# Reading an antibody interface with acylphosphatase

The target was an acylphosphatase from Pseudomonadota, a small enzyme that hydrolyzes acyl phosphates. The site consisted mainly of one helix, together with neighboring loop and strand residues and the edge of another helix.

Target sequence: MRRAVHVVITGRVQGVGFRAFVEREAEALRLEGWVRNRRDGTVEAVFAGDEGEIQHILMELNAGPPAAAVTDVRTGPYEGPIPPGFSSLPTA

Starting antibody Fv: VH: QVQLVQSGAEVKKPGASVKVSCKAFGYTFTGYYMHWVRQAPGQGLEWVGWINLNSGLTKYAQKFQGRVTMTRDTSISTAYMELSRLRSDDTAVYYCARLNRRRRSLRLDVWGQGTMVTVSS VL: DIQMTQSPSSVSASVGDRVTIACRASQDISSKLNWYQQRPGKAPQLLIYAADKLQSGVPSRFSGSGSGTDFTLTINSLQPEDFATYYCQQSRDPPWTFGGGTKLEIK

The predicted pose of the binder on its target:
């Protein structure tokens, strides 16, 4: 079934190509949502789509791009807007 | 050339622990997750859990939570599964298997030969 | 947890026959279903992934079909090496669960 999840990725995850990695993986899995850097050093994302594709991208996030060192991937519910497509948002 | 080679058979008493190893050859070890699957004699396959071989992060099936620990040593391309407080119904062949995540699918594309663990009094 | 049910539990067939094995999921798993072959005394080997895609090196006499809850593995023109146990497995949600297996025996 279709759902939306909020994700916070912790570790050495900024400045390592993480957002581009997330955009590429989300587009390949046909997920909608967004990704952004946070000022606390984390990467934040929202994914909307099929449960199976969401489980797949969570595994990709745990792996991360080559330069990253992911230590945690935390998920929660999301109730905000989900624009069509998948995009990178400004740092917040 | 791609293969997974597991440690040899083990015989244990109830209450003991066992640690099974799985050494990878022919591919970049840390680029994959390793899954563990067991098969009791004459029975079907049961998923135990996975480990991300790069980060060390794990996920276990709830039935094994608290008794299983999955680790790895990236310097020797070896994954480990340790199962504690063994009981007779843990008697099974334990397989390691590599997760392939390409082409938008998740599948276990390379399997170790299996390690028989026998738990008997 | 997603329950996977295979049928039949065993089937007898002759070399050259066409054999069909069914797998049913307790809930919609889209196309997130894999098939494995296990010969006696050996580890399972991946045969079909994503319901209908052949793993590299698998003969074209094997095919998979289905989506949602009902899936089929078909073996056309059965060969002696095909006598084994076949398992379906869902990869949508952990815990990843397997069907009970279908043993294919020589008649």
């Amino acid at each position: 079934m279709r759902r939306a999840v909020h994700v916070v990725i912790t570790g050495r995850v900024q400045g390592v190509g993480f957002r581009a990695f997330v955009e590429r993986e989300a587009e390949a899995l046909r997920l909608e949502g967004w990704v952004r850097n946070r000022r606390d050093g984390t990467v934040e994302a929202v994914f909307a789509g099929d449960e199976g594709e969401i489980q797949h991208i969570l595994m990709e996030l745990n792996a991360g791009p080559p330069a990253a060192a992911v230590t945690d991937v935390r998920t929660g519910p999301y109730e905000g807007p989900i624009p069509p497509g998948f995009s990178s948002l400004p740092t917040a | 050339q791609v293969q997974l080679v597991q440690s040899g058979a083990e015989v244990k008493k109830p209450g003991a622990s066992v640690k099974v190893s799985c050494k990878a050859f022919g591919y970049t070890f840390t680029g994959y997750y390793m899954h563990w699957v067991r098969q009791a004699p004459g029975q079907g396959l049961e998923w135990v859990g996975w480990i991300n071989l790069n980060s060390g992060l794990t996920k276990y099936a709830q039935k094994f939570q608290g008794r299983v620990t999955m680790t790895r040593d990236t310097s020797i391309s070896t994954a480990y599964m340790e199962l504690s407080r063994l009981r007779s119904d843990d008697t099974a062949v334990y397989y390691c298997a590599r997760l392939n995540r390409r082409r938008r699918s998740l599948r276990l594309d390379v399997w170790g030969q299996g390690t028989m663990v026998t738990v008997s009094s | 947890d997603i329950q996977m049910t295979q049928s039949p539990s065993s089937v007898s067939a002759s070399v050259g026959d066409r054999v069909t094995i069914a797998c049913r999921a307790s809930q919609d798993i889209s196309s997130k279903l894999n098939w494995y072959q296990q010969r006696p005394g050996k580890a399972p080997q991946l045969l079909i992934y994503a319901a209908d895609k052949l793993q590299s090196g698998v003969p074209s006499r094997f095919s998979g079909s289905g989506s949602g809850t009902d899936f089929t593995l078909t073996i056309n023109s059965l060969q002696p090496e095909d006598f084994a146990t076949y398992y379906c497995q869902q990869s949508r949600d952990p815990p990843w669960t397997f069907g009970g297996g279908t043993k294919l025996e020589i008649k």

All structures and outcomes described here were computed, and none was measured in an experiment. Antibody residues carry H: for the heavy chain or L: for the light chain, and target residues have no prefix. Numbering is sequential along each chain rather than following an antibody scheme. Each round was compared with the parent sequence, meaning the best design up to that point.

## The heavy chain against the helix

Round 1 made the mutation H:Leu106Gln in CDR-H3, where the leucine lay against the target's His56 and Met59. The variant ranked far worse and gave no reliable model of the complex. A polar amide was probably a poor substitute for leucine against these side chains.

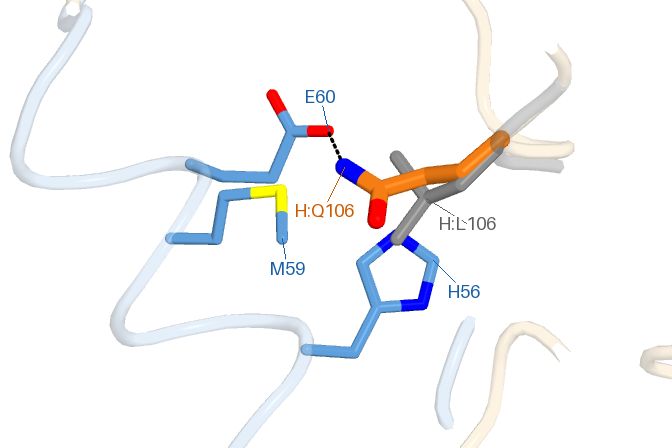
H:Leu106Gln near His56, Met59 and Glu60, with the old binder overlaid on the new pose, the old side chain gray, the new one orange and target residues blue. Only one of the repeated predictions is pictured each time, with dashes for its possible hydrogen bonds; the description keeps to bonds found in a majority of the models.

Round 2 tried H:Leu99Trp, replacing another CDR-H3 leucine that touched Met59. The calculation strongly disfavored it. The antibody could not be placed with confidence, perhaps because the indole was too large for the space beside the methionine.

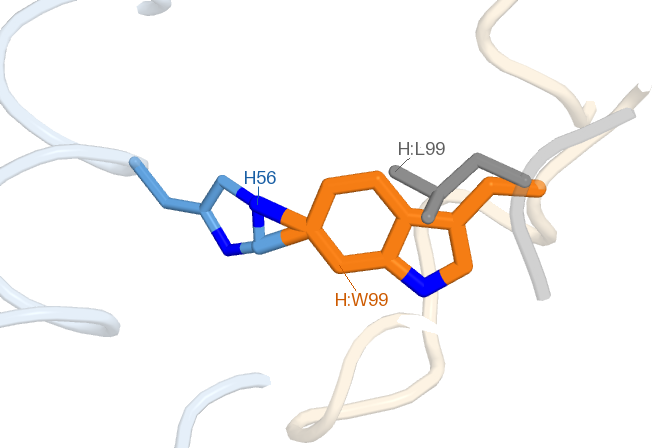
H:Leu99Trp near His56, with the old binder superimposed on the new pose.

In round 3, H:Arg101Gly removed a CDR-H3 side chain that rested on Glu60 and formed a salt bridge with it, at a position whose backbone hydrogen-bonded to His56. This was expected to reduce affinity greatly, and the binding geometry became uncertain. Both the lost charge pair and a more flexible loop may have contributed.

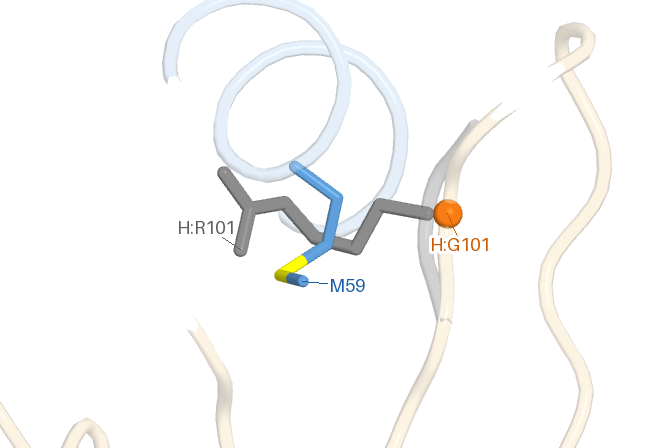
H:Arg101Gly near Met59, with the old binder laid over the new pose.

Round 4 combined H:Tyr33His + H:Ser105Phe. The CDR-H1 tyrosine lay against Met59 and hydrogen-bonded to its backbone, while the CDR-H3 serine only grazed His56. The pair ranked far worse, leaving the starting design as the parent sequence. No dependable structure emerged, and either histidine's shorter reach or phenylalanine's bulk could have been responsible.

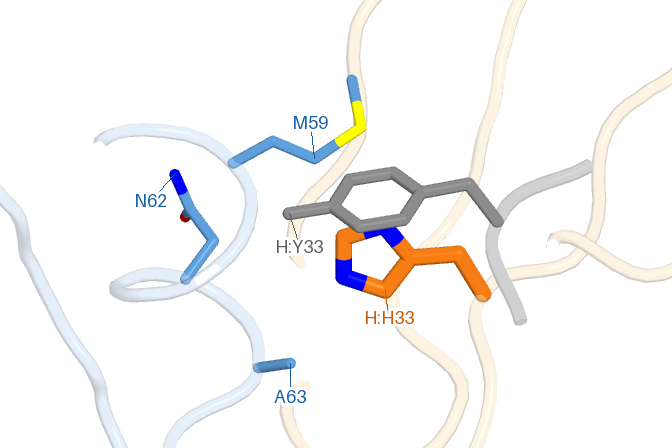
H:Tyr33His beside Met59, Asn62 and Ala63.

## CDR-L3 and CDR-H2 at the ends of the helix

Round 5 introduced L:Arg92Tyr in CDR-L3, where arginine formed a salt bridge with Asp50 and touched Glu51. It ranked far better and became the parent sequence. The tyrosine hydrogen-bonded to Asp50 and the Met1 backbone while lying across Asp50, Glu51 and Gly52. Next door, L:Asp93 gained a hydrogen bond to Gln55. Although this patch was acidic, a broad ring with a hydroxyl apparently suited it better than a flexible positive side chain.

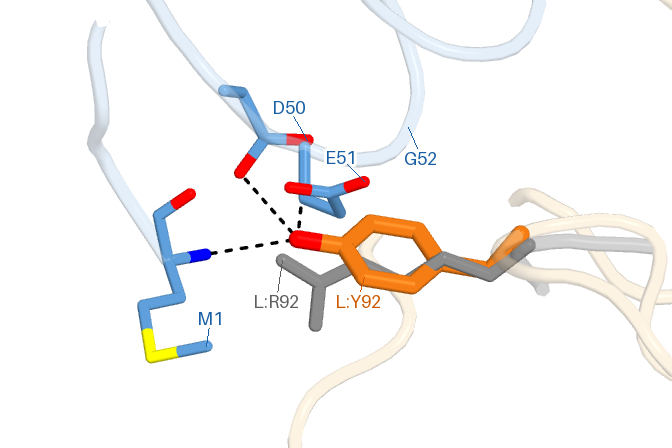
L:Arg92Tyr with Met1, Asp50, Glu51 and Gly52.

Round 6 tested H:Trp50Phe + L:Tyr92Phe, shrinking a CDR-H2 ring that contacted Met59 and removing the hydroxyl from the tyrosine that bonded to Met1 and Asp50. The calculation heavily disfavored the combination and produced no trustworthy pose. Keeping both positions aromatic was evidently insufficient, though the cost could not be divided between them.

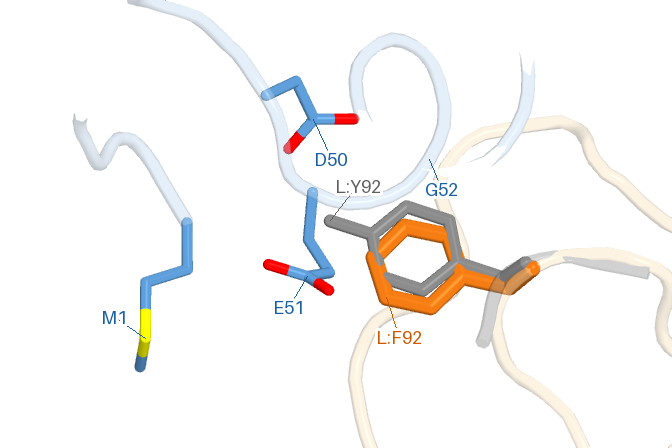
L:Tyr92Phe beside Met1, Asp50, Glu51 and Gly52.

Round 7 paired H:Asn54Lys + L:Pro94Phe. The CDR-H2 asparagine had no consistent target contact, and the CDR-L3 proline sat against Gln55. Together the mutations were expected to enhance affinity, and both were carried forward. H:Lys54 hydrogen-bonded to the backbones of Pro66 and Ala68, and L:Phe94 reached Met59, while L:Asp93 lost its bond to Gln55. The gain may have come from lysine reaching the loop carbonyls, from extra nonpolar cover on the methionine, or from both.

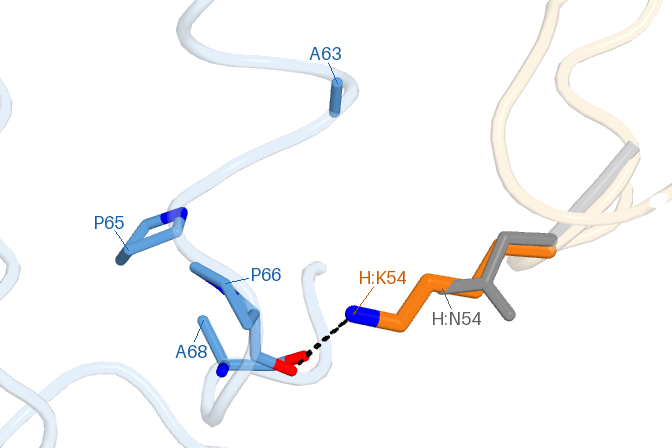
H:Asn54Lys with Ala63, Pro65, Pro66 and Ala68.

## CDR-H3 and CDR-L3 along the helix

Round 8 made H:Leu106Ile + L:Tyr92Arg, changing the leucine on His56 and the tyrosine spanning Met1 and the Asp50 patch. The result ranked far worse. Isoleucine still touched His56, and H:Lys54 added a bond to the Pro65 backbone, but arginine offered only a salt bridge to Asp50 in place of the tyrosine's contacts. Given round 5, the reversion was the likely cause, although isoleucine may have added to the loss.

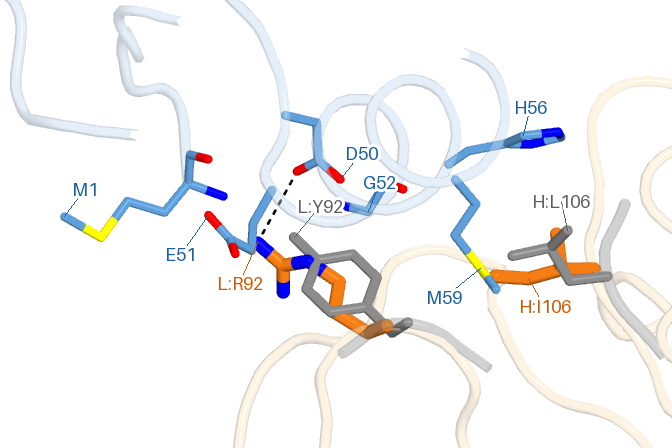
L:Tyr92Arg + H:Leu106Ile with Met1, Asp50, Glu51, Gly52, His56 and Met59.

Round 9 used H:Arg101Ala to shorten the side chain paired with Glu60. It was expected to reduce affinity sharply. Alanine touched Met59 and Glu60, but the salt bridge was gone and the antibody shifted. Hydrogen bonds to the target backbone were lost from H:Tyr33 to Met59, H:Asn52 to Asn62 and H:Lys54 to Pro66. Instead, H:Thr30 reached Asn62, and H:Lys54 reached Val70 and Thr71. Taken with the glycine variant, this suggested that arginine helped hold the whole interface in register.

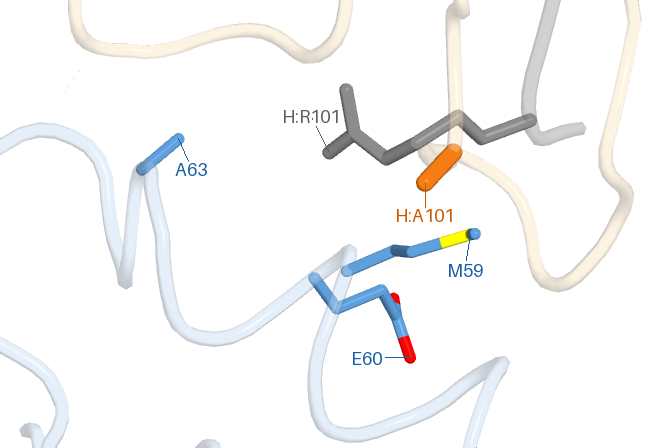
H:Arg101Ala beside Met59, Glu60 and Ala63.

In round 10, L:Phe94Asp exchanged the ring on Met59 for a short acid. This ranked worse. Aspartate merely brushed Gln55, and new bonds from H:Lys54 to the Ala63 and Pro65 backbones did not compensate. Nonpolar contact with Met59 therefore appeared useful at this position.

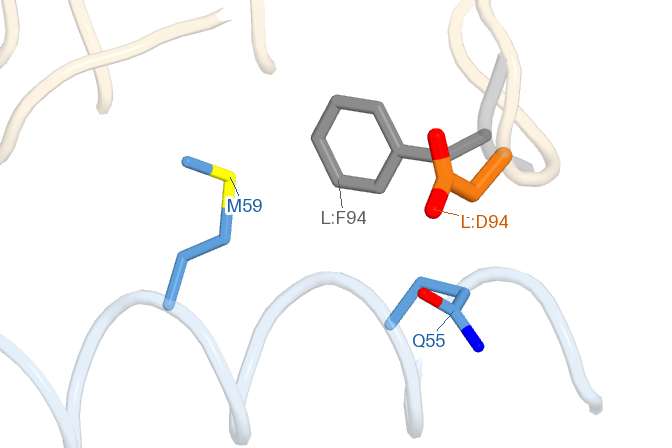
L:Phe94Asp with Gln55 and Met59.

Round 11 tried L:Tyr92Glu, replacing the ring that covered Asp50 through Gly52 and bonded to Met1. The calculation strongly disfavored it. Glutamate touched Glu51 and hydrogen-bonded to the Gly52 backbone, but placed its negative charge near Asp50. Heavy-chain hydrogen bonds also rearranged, including loss of the one from H:Asn52 to the Asn62 backbone. Repulsion and the missing ring probably outweighed the new bonds.

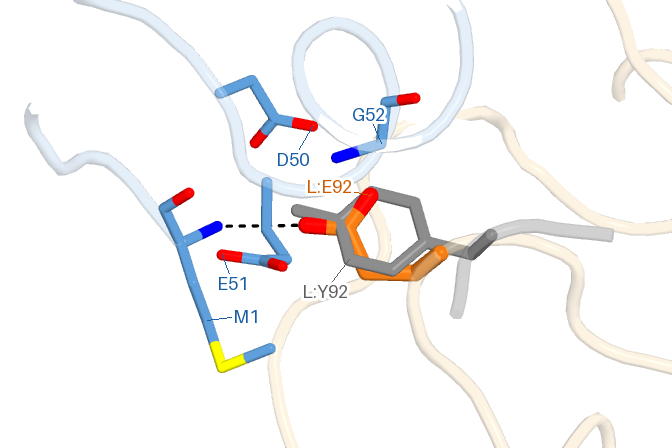
L:Tyr92Glu near Met1, Asp50, Glu51 and Gly52.

Round 12 combined L:Ser91Tyr + L:Phe94Gly, altering a serine with no stable target contact and the phenylalanine on Met59. The variant ranked worse. Neither new residue engaged the target consistently, and H:Tyr33 lost contact with Asn62, although H:Lys54 gained a bond to the Pro65 backbone. Losing the ring was a plausible cause, as in round 10, but the added tyrosine was not tested separately.

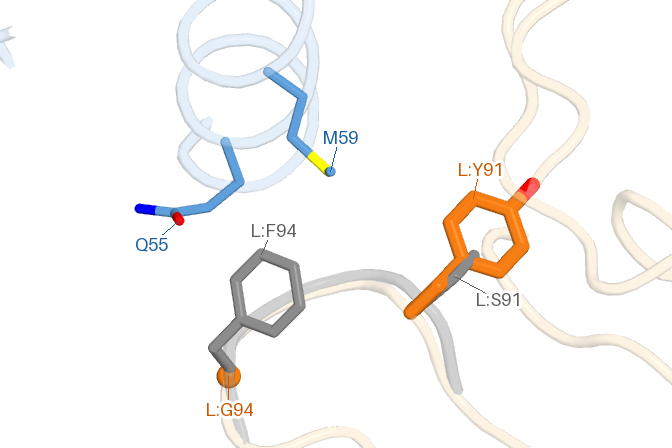
L:Phe94Gly + L:Ser91Tyr near Gln55 and Met59.

## The rim near Ala28 and Val70

Round 13 made H:Arg104Met, at a CDR-H3 position that leaned on Ala28. It ranked about the same, and the parent sequence kept its arginine. Methionine preserved the contact, suggesting that the positive charge contributed little here.

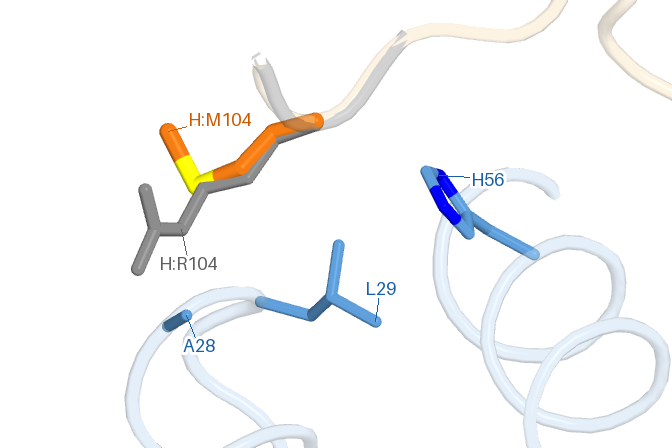
H:Arg104Met with Ala28, Leu29 and His56.

Round 14 tested H:Ser55Ile + H:Arg104Lys. The CDR-H2 serine made only glancing contact with Asn62 and Val70, while the arginine touched Ala28. The pair was expected to reduce affinity substantially. Isoleucine settled against Val70 and lysine against Ala28 and Leu29, but H:Tyr33 lost its packing with Asn62 and H:Leu57 its contact with Thr71. A branched isoleucine might have disturbed its neighbors, though the contacts did not settle which mutation was responsible.

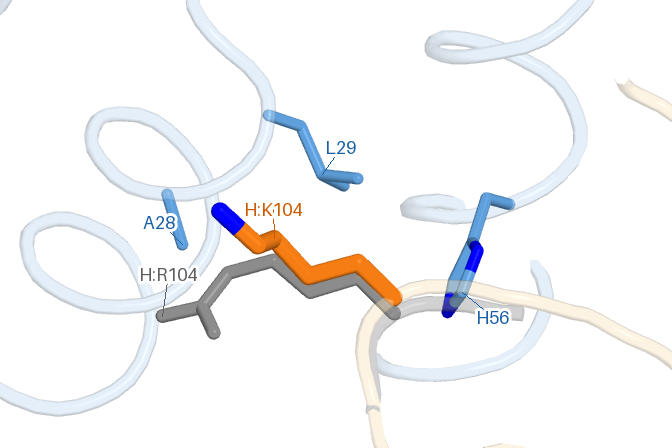
H:Arg104Lys beside Ala28, Leu29 and His56.

Round 15 applied H:Ser55Asn to the same serine at the fringe of Asn62 and Val70. The calculation favored it, and it joined the parent sequence. Asparagine hydrogen-bonded to the backbones of both residues. Its amide probably bridged a gap that serine was too short to span, using polar groups that isoleucine lacked.

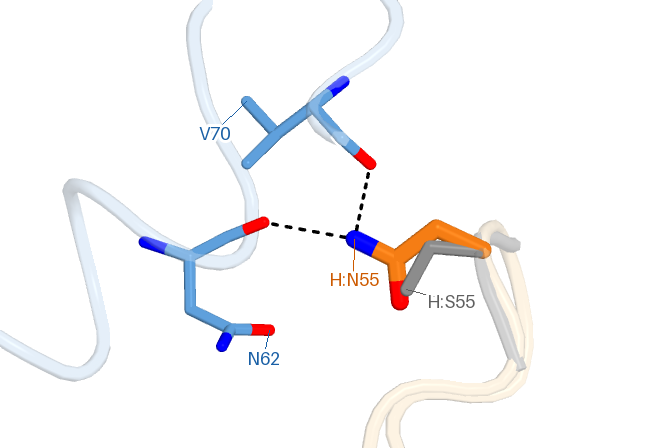
H:Ser55Asn with Asn62 and Val70.

## The heavy chain around Met59 and Asn62

Round 16 introduced H:Tyr33Leu + H:Trp50Ser. Both rings lay against Met59 and Asn62, and the tyrosine also hydrogen-bonded to Asn62 and the Met59 backbone. This variant ranked far worse. Leucine retained only nonpolar contact with Met59, and serine made no lasting contact. H:Asn52 packed against Asn62, and H:Arg101 and H:Leu106 against Met59, but this apparently could not replace the aromatic surfaces and their hydrogen bonds.

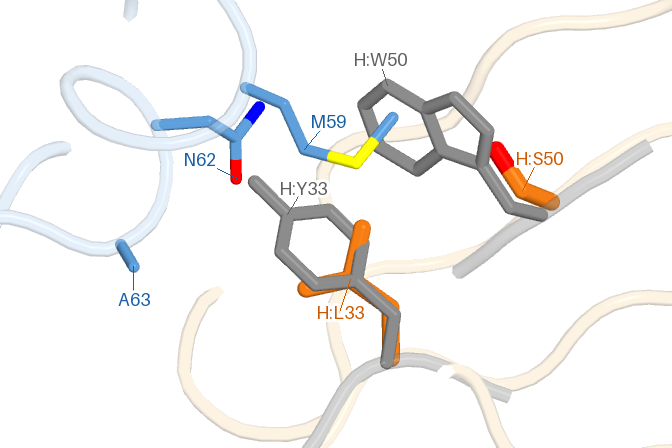
H:Tyr33Leu + H:Trp50Ser with Met59, Asn62 and Ala63.

Round 17 tried H:Tyr33Ile + H:Arg101Leu, replacing the tyrosine on Met59 and Asn62 and the arginine paired with Glu60. It was strongly disfavored by the calculation. Isoleucine had no consistent contact, leucine touched Met59 instead of Glu60, and the H:Arg104 backbone gained a bond to His56. The loss probably reflected polar interactions that neither aliphatic side chain could supply.

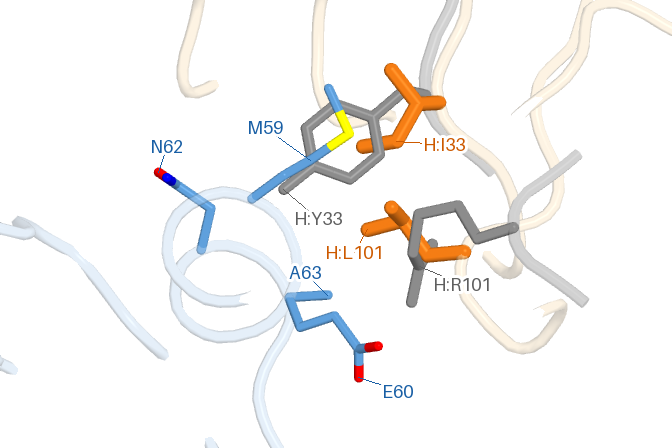
H:Arg101Leu + H:Tyr33Ile with Met59, Glu60, Asn62 and Ala63.

## The interface as a whole

The best design overall came from round 15 and carried H:Asn54Lys + H:Ser55Asn + L:Arg92Tyr + L:Pro94Phe. It ranked far better than the start, and its interface was predicted with confidence.

Final sequence: VH: QVQLVQSGAEVKKPGASVKVSCKAFGYTFTGYYMHWVRQAPGQGLEWVGWINLKNGLTKYAQKFQGRVTMTRDTSISTAYMELSRLRSDDTAVYYCARLNRRRRSLRLDVWGQGTMVTVSS VL: DIQMTQSPSSVSASVGDRVTIACRASQDISSKLNWYQQRPGKAPQLLIYAADKLQSGVPSRFSGSGSGTDFTLTINSLQPEDFATYYCQQSYDFPWTFGGGTKLEIK

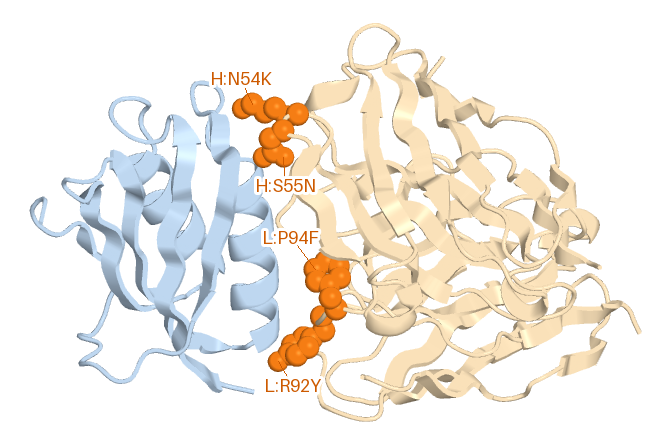
The whole final complex, with the target pale blue, the binder pale orange and side chains that differ from the start shown as orange spheres.

The predictions favored a binder that surrounded Met59 with aromatic and aliphatic side chains, namely H:Tyr33, H:Trp50, H:Leu99 and L:Phe94, with H:Leu106 nearby on His56. Support for the two heavy-chain rings came only from paired mutations. The acidic sites had different preferences: Glu60 was best served by the salt bridge from H:Arg101, whereas the Asp50 patch suited the ring and hydroxyl of L:Tyr92. L:Lys32 paired with Glu53 but was never varied.

At the rim, the predictions favored polar side chains that reached exposed target backbone, as H:Asn55 did. H:Lys54 did so too, although its benefit was never isolated, and H:Arg104 could give way to methionine with little change. The changes to avoid, by these calculations, were much greater bulk at H:Leu99, a polar amide at H:Leu106, shortening H:Arg101, placing either charge at L:Tyr92, and trading the rings around Met59 for smaller side chains.